# A minibinder against the Aeromonas salmonicida protein ASA_3207

A phenylalanine on one of the target's helices was the landmark of this site, ringed by charged and polar side chains. The target was the nucleotide-binding protein ASA_3207 from Aeromonas salmonicida, and the binder a helical protein of 77 residues. All structures and changes in binding were computed predictions, and none was checked by measurement.

Target sequence: MPSFDIVSEVKMNEVLNAVDNANRELATRFDFRGVEASFELNKEEVKLEADADFQLKQMVEILRAALLKRNIENSSMDVGDSVHSGKRFHLNVKFKQGIEKEIAKKLVKLIKDSKIKVQVAIQGDEVRVTGKKRDDLQEAMALVRGAELGQPMQFQNFRD

Starting binder: NLSEKEKKEIMKKLVKLGKYLLKEVEDEEDRKELIEYFKKYVKEGDIEKFVAFLFSIAIFAGISEEKYEEMLKEALQ

Predicted starting complex, target first:
Amino acid sequence: MPSFDIVSEVKMNEVLNAVDNANRELATRFDFRGVEASFELNKEEVKLEADADFQLKQMVEILRAALLKRNIENSSMDVGDSVHSGKRFHLNVKFKQGIEKEIAKKLVKLIKDSKIKVQVAIQGDEVRVTGKKRDDLQEAMALVRGAELGQPMQFQNFRD
Amino acid sequence: NLSEKEKKEIMKKLVKLGKYLLKEVEDEEDRKELIEYFKKYVKEGDIEKFVAFLFSIAIFAGISEEKYEEMLKEALQ
């Protein structure tokens, strides 16, 4: 039977590129002159460090813009709280990899409530949609694209 | 090579500009935070650091870089 998978993936090589670009912008910004500030990617987290909370707020916006240029949507980000340590401030930005359990449940409920003639199953951190007709699969995709579930969704593994 | 008298006079002009810029920050939480750093930086007395900080306030206030540069130039006349 025709099927596809719903996934939520963040390409960490693109995050690295965005972080490099954000650091380059930071180095040229007049408002950061004389400020020790940086972005650092460690595994799947970006650490932001600066001399003040307000600087971290501005750095988050720099990072958001750099990520968007790399087609990484804002909803994939989880911006942590500012932490004051000595004379320095930092926060961590995490990225949502795979569909979170609660969001997967909402996705299944959304599709089931639509009464589109498809079967939907949670498979680890992905959701599989199976149906007899391609039109029904297309309708399910449109439904999911129109929903704001709190993570970006991608469709892949199309099978006949 | 600025004298202590010249540094004090420049700082007074910058403080006046900073007070204006702070009033233009619409978000109350942002303004409160910036005021606390404003007091700290005025006490420190580092002119270059304070000018950079004033630009940060201007950004929070939605004031363009071009407009900020004009305001800074006018304030230091």

The binder's second and third helices closed around that residue, target Phe54, and met its helical neighbours Asp53, Lys57 and Gln58. The third helix also lay against a target loop carrying Phe30 and Asp31. Each candidate made one substitution in the running best.

## Y37A

Binder Tyr37, on the second helix, packed against target Ala52 and Phe54 and hydrogen-bonded to the backbone of Asp53. Introducing Y37A was predicted to leave binding about the same, and it was not kept. Alanine touched only Phe54, and binder Glu33 lost several contacts too, so the ring seemed surprisingly dispensable here.

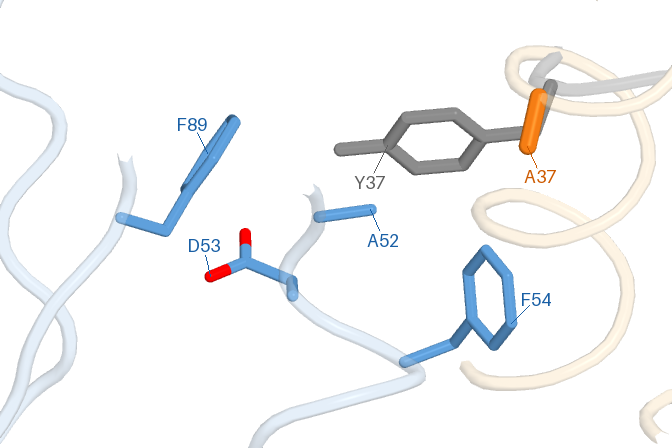
Y37A near target Ala52, Asp53, Phe54 and Phe89, with the old side chain gray, the new one orange and target residues blue. Here and below, any dashes link polar atoms that lie close in one sampled model; the discussion ignores those that don't recur across predictions.

## E33Y

Binder Glu33, a turn earlier, formed a salt bridge with target Lys57, hydrogen-bonded to the Phe54 backbone and packed against Phe54 and the like-charged Asp53. Taken on its own, E33Y appeared to disfavor binding in the prediction. No reliable pose emerged, perhaps because a bulky neutral ring could not replace the charge pairing.

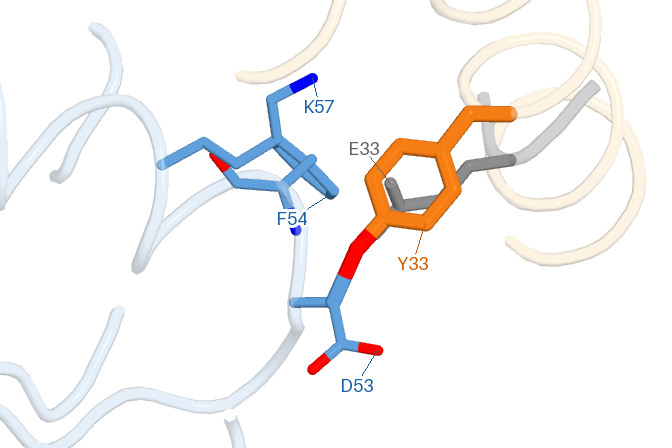
E33Y beside target Asp53, Phe54 and Lys57.

## S56T

Binder Ser56, on the third helix, rested against target Phe54. What S56T did to predicted binding was weaken it. The complex could not be modelled with confidence; threonine's extra methyl may have crowded the contact, and its branching also suits helices poorly.

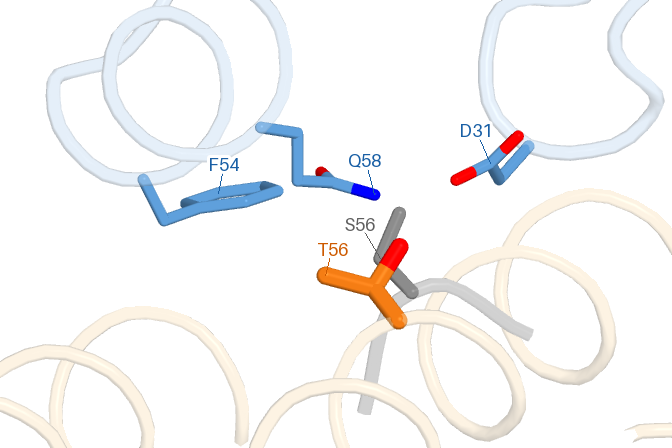
S56T near target Asp31, Phe54 and Gln58.

## E33D

This substitution shortened binder Glu33, the partner of target Lys57 and Phe54, by one carbon. Predicted binding was about equal to that of the running best, which stayed unchanged. Aspartate kept the salt bridge but lost the packing and hydrogen bond, suggesting that charge mattered more than reach.

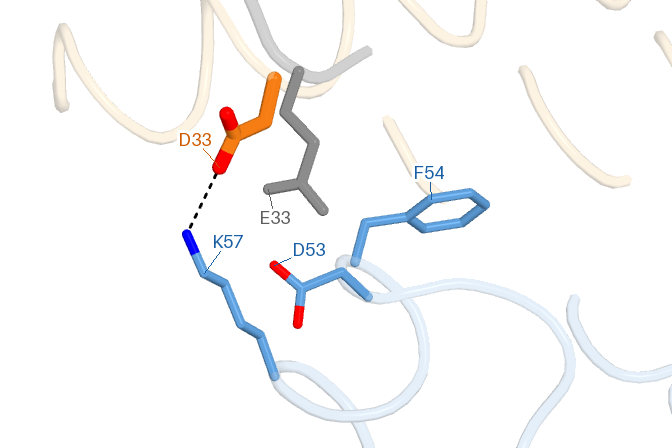
E33D beside target Asp53, Phe54 and Lys57.

## I59W

Binder Ile59, on the third helix, packed against target Asp31. The model suggested that I59W left affinity higher than before, and it became the running best. Tryptophan lay instead on target Gln58 and Glu61, while binder Ser56 gained a hydrogen bond to Gln58 and binder Glu33 stopped packing on Asp53. The broad indole probably covered the aliphatic stems of those long polar side chains.

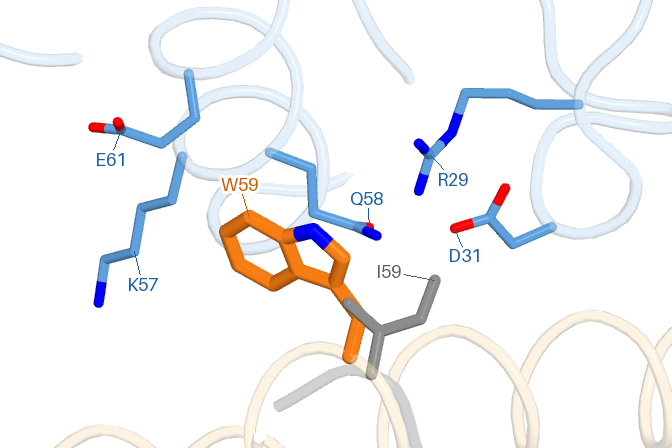
I59W among target Arg29, Asp31, Lys57, Gln58 and Glu61.

## A52M

Binder Ala52, on the third helix, only grazed target Phe30 and Asp31. Introducing A52M was predicted to lower binding sharply. No dependable pose remained, so the apparent gap beside the loop may have been too shallow for a long side chain.

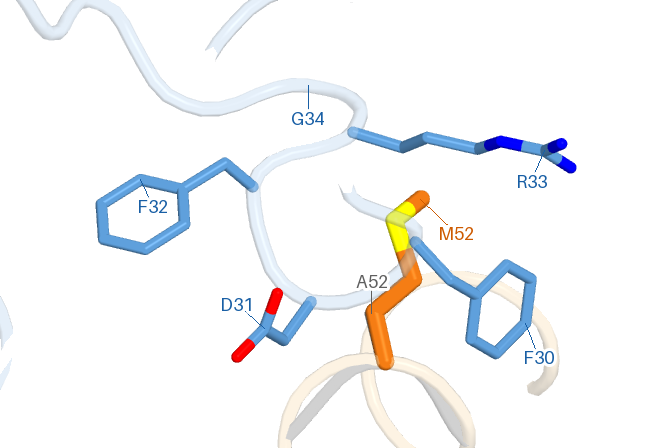
A52M laid onto the earlier design's pose, beside target Phe30, Asp31, Phe32, Arg33 and Gly34.

## S56D

Binder Ser56 now both touched target Phe54 and hydrogen-bonded to Gln58. By itself, S56D appeared to disfavor predicted binding strongly, and its placement was uncertain. A larger, charged group would plausibly be costly to bury against an aromatic ring.

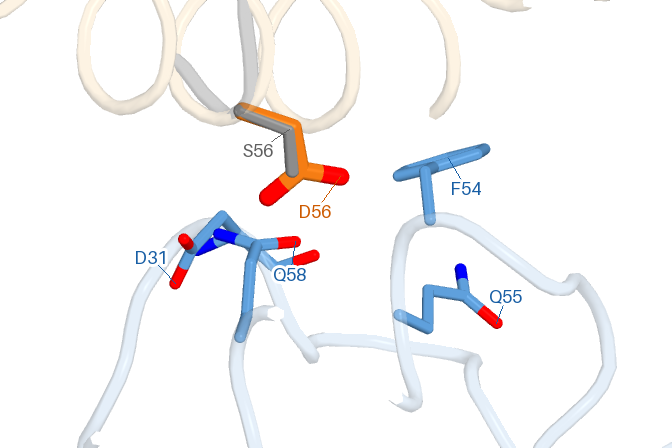
S56D laid onto the earlier design's pose, near target Asp31, Phe54, Gln55 and Gln58.

## F60W

Binder Phe60, on the third helix, packed against target Phe54, Lys57 and Gln58. The computed effect of F60W was to weaken binding greatly. With no trustworthy pose to inspect, I could only infer that indole was too large for the space.

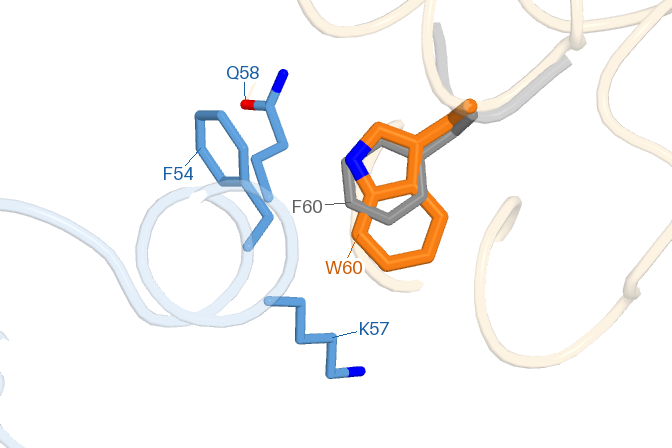
F60W against target Phe54, Lys57 and Gln58.

## Y68R

Binder Tyr68, on the fourth helix, made no consistent contact with the target. Y68R was predicted to bind far better than the running best and was carried forward. Its only new neighbour on the target was the like-charged Arg29, so the contacts did not explain the gain.

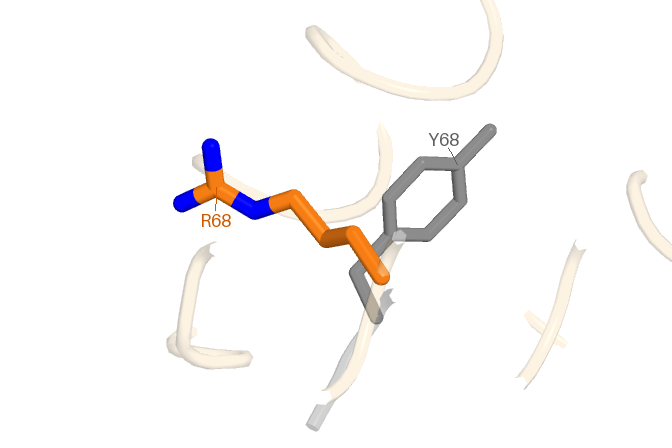
Y68R, with no target residue close enough to be drawn.

## S56N

This candidate put an amide in place of the binder Ser56 hydroxyl, between target Phe54 and Gln58. The model suggested much lower affinity and offered no convincing pose. Asparagine is neutral and can hydrogen-bond, which pointed to size as the problem it shared with threonine and aspartate.

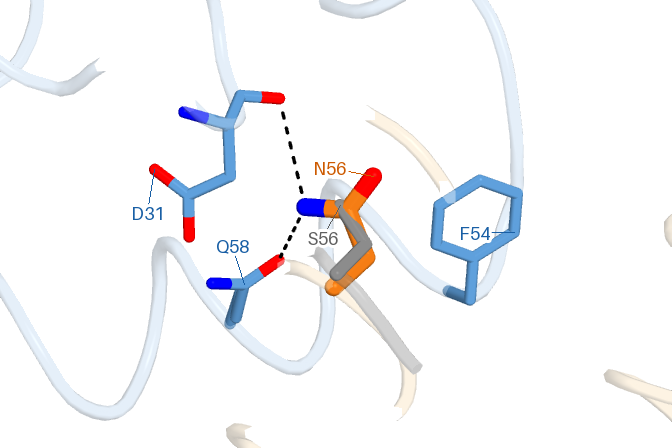
S56N near target Asp31, Phe54 and Gln58.

## Y37N

Binder Tyr37 still lay on target Ala52 and Phe54 and bonded to the Asp53 backbone. Introducing Y37N was predicted to reduce binding severely, and the binder found no well-defined position. Since alanine had been tolerated earlier, losing the ring was an insufficient explanation; a polar amide beside Phe54 may have been worse than empty space.

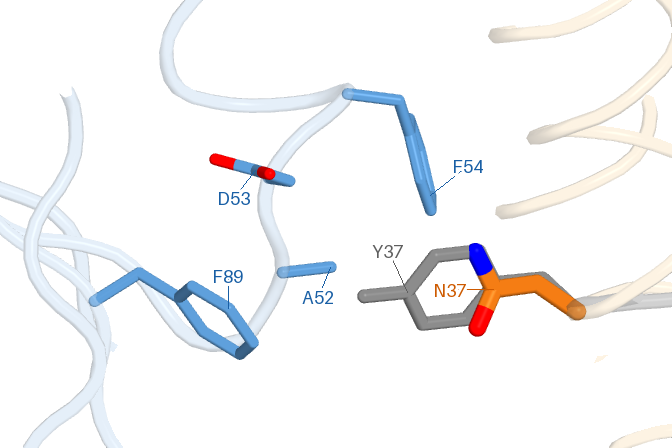
Y37N laid onto the earlier design's pose, near target Ala52, Asp53, Phe54 and Phe89.

## W59Y

Binder Trp59 spanned target Gln58 and Glu61. Taken alone, W59Y appeared to disfavor modelled binding. Tyrosine held Gln58 but lost Glu61, consistent with a single ring covering too little of this surface.

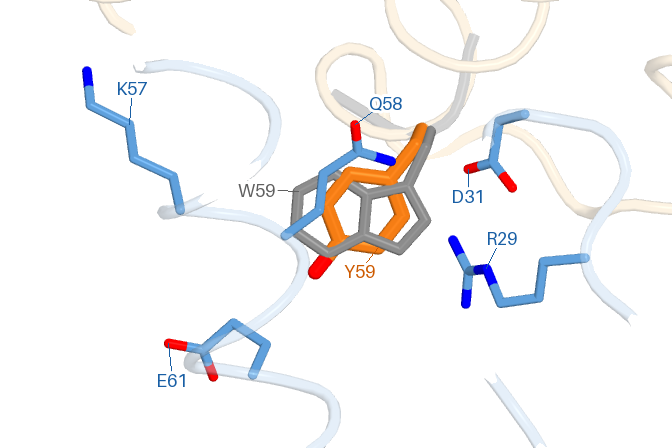
W59Y among target Arg29, Asp31, Lys57, Gln58 and Glu61.

## F55Y

Binder Phe55, on the third helix, packed against target Phe30 and Asp31. F55Y left predicted binding essentially as it was and was not adopted. Tyrosine made the same contacts, its hydroxyl apparently neither helping nor intruding.

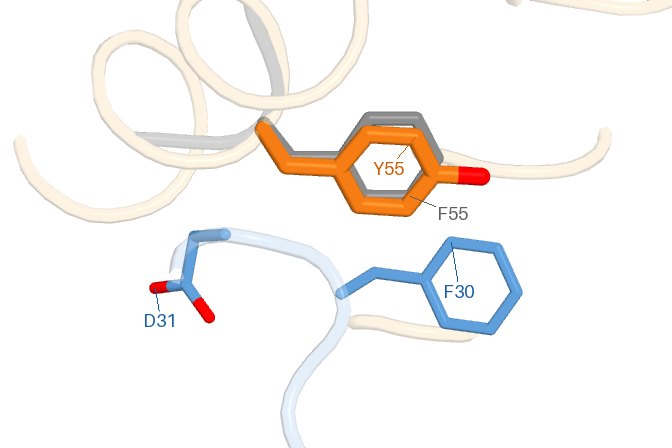
F55Y against target Phe30 and Asp31.

## W59R

Here a positive side chain replaced binder Trp59, which lay on target Gln58 and Glu61. Predicted binding fell far below that of the running best. Arginine kept Gln58 and formed a salt bridge with target Asp31, but left Glu61 and pressed against the like-charged target Arg29. Binder Ser56 lost its hydrogen bond, and binder Arg68 was no longer near Arg29. The new ion pair probably could not repay the repulsion and lost packing.

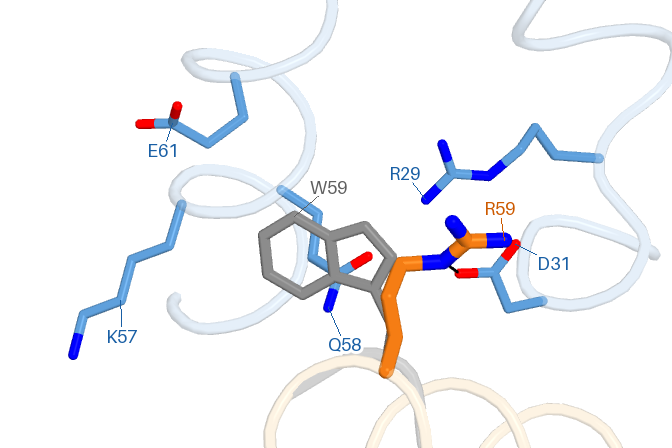
W59R among target Arg29, Asp31, Lys57, Gln58 and Glu61.

## S56L

This substitution made binder position 56 hydrophobic, where serine had touched target Phe54 and bonded to Gln58. The model suggested that affinity ended up far lower, with no credible pose. Branched, acidic, amide and hydrophobic replacements had all fared poorly, and all were larger than serine, so space was the likeliest constraint.

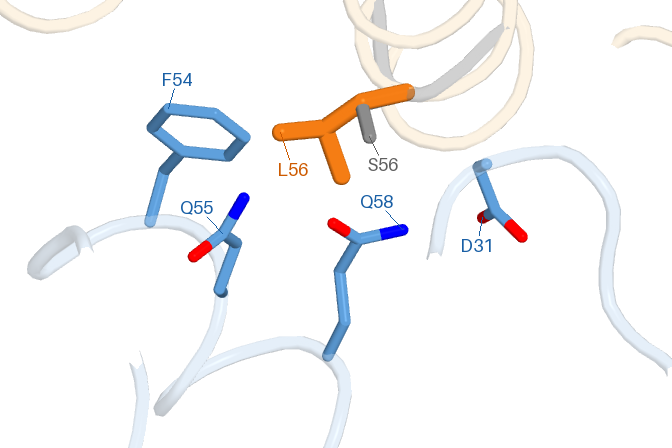
S56L laid onto the earlier design's pose, near target Asp31, Phe54, Gln55 and Gln58.

## A52P

In the running best, binder Ala52 packed against target Asp31. Introducing A52P was predicted to raise binding, and it was kept alongside I59W and Y68R. Proline touched target Phe30, Asp31 and Arg33, although binder Tyr41 lost contact with Phe54. Its compact ring seemed to fit the shallow loop surface as methionine could not, and proline is often tolerated near the start of a helix.

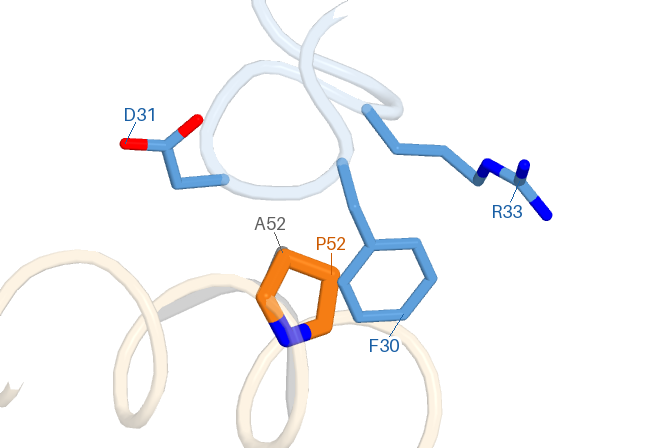
A52P against target Phe30, Asp31 and Arg33.

## Y37L

Binder Tyr37 at this stage packed against target Ala52 and Phe54, without its backbone hydrogen bond. On its own, Y37L appeared to disfavor predicted binding heavily. Leucine touched only Phe54, the binder shifted, and binder Glu33 lost its packing on Phe54. Leucine and asparagine both branch at the gamma carbon and may have fitted awkwardly where a flat ring or a methyl did not, though alanine was tested only in the starting design.

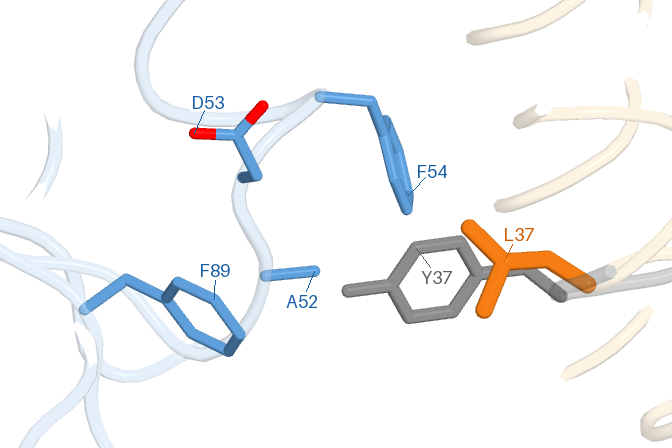
Y37L near target Ala52, Asp53, Phe54 and Phe89.

## F53M

Binder Phe53, on the third helix, packed against target Phe54. What F53M did to computed binding was weaken it. Methionine kept the contact, but a flexible chain probably supported the target's ring less well than a rigid aromatic one.

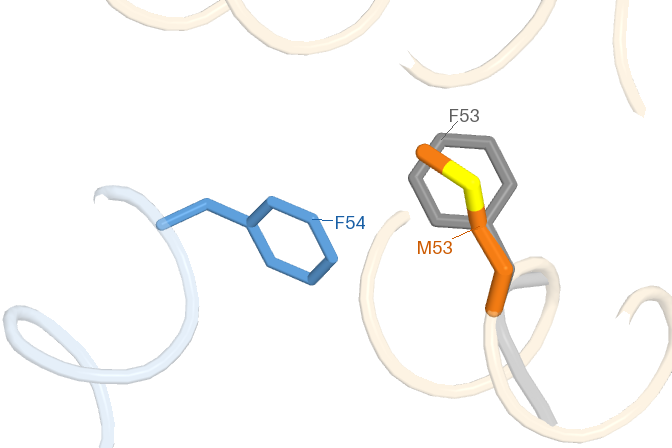
F53M against target Phe54.

## F60W with Arg68 and Pro52

Binder Phe60 still touched target Phe54, Lys57 and Gln58, now in a design carrying Y68R and A52P. F60W was predicted to bind far worse than the running best. This time a pose was available: tryptophan kept Lys57 and Gln58 but lost Phe54, and the salt bridge from binder Asp30 to target Lys57 broke. That supported the idea of an oversized ring.

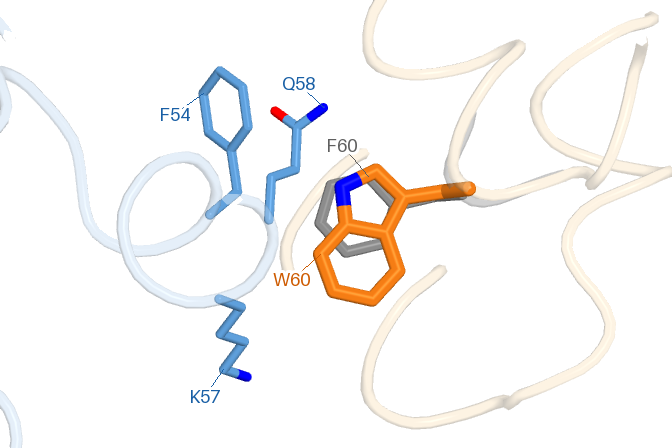
F60W against target Phe54, Lys57 and Gln58.

## What this target wants from a binder

The best design carried I59W, Y68R and A52P. It was predicted to bind far better than the starting design, with a confidently modelled interface.

Final binder: NLSEKEKKEIMKKLVKLGKYLLKEVEDEEDRKELIEYFKKYVKEGDIEKFVPFLFSIAWFAGISEEKREEMLKEALQ

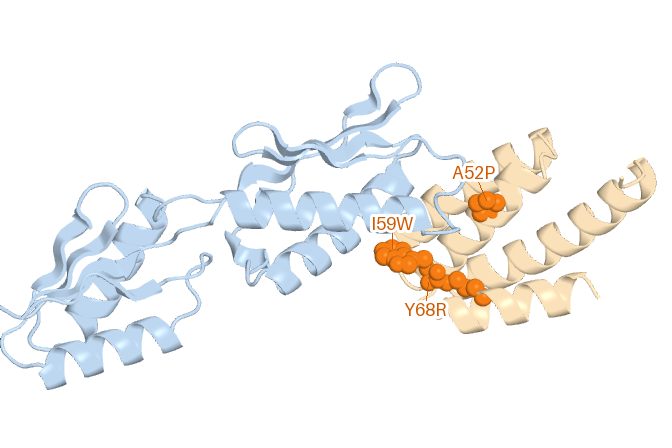
The final complex, with the target pale blue, the binder pale orange and side chains that differ from the start as orange spheres.

The predictions favored a close-fitting enclosure for target Phe54, built from binder Leu34, Tyr37, Phe53, Ser56 and Phe60. Phenylalanine was preferred to methionine at 53 and to tryptophan at 60. Position 56 favored the small serine, which also bonded to target Gln58, over every larger residue tried. At 37, tyrosine served, alanine was tolerated in the starting design, and asparagine and leucine were strongly disfavored.

At the rim, binder Asp30 and Glu33 paired with target Lys57, and position 33 accepted either acid but not tyrosine. Binder position 59 did best with tryptophan across target Gln58 and Glu61; tyrosine covered less, and arginine was one to avoid despite its salt bridge.

Against the target's Phe30 and Asp31 loop, alongside binder Val51, the predictions favored a compact proline at 52, rejected methionine there, and accepted either phenylalanine or tyrosine at 55. They also strongly favored arginine over tyrosine at binder position 68, for reasons the contacts did not reveal.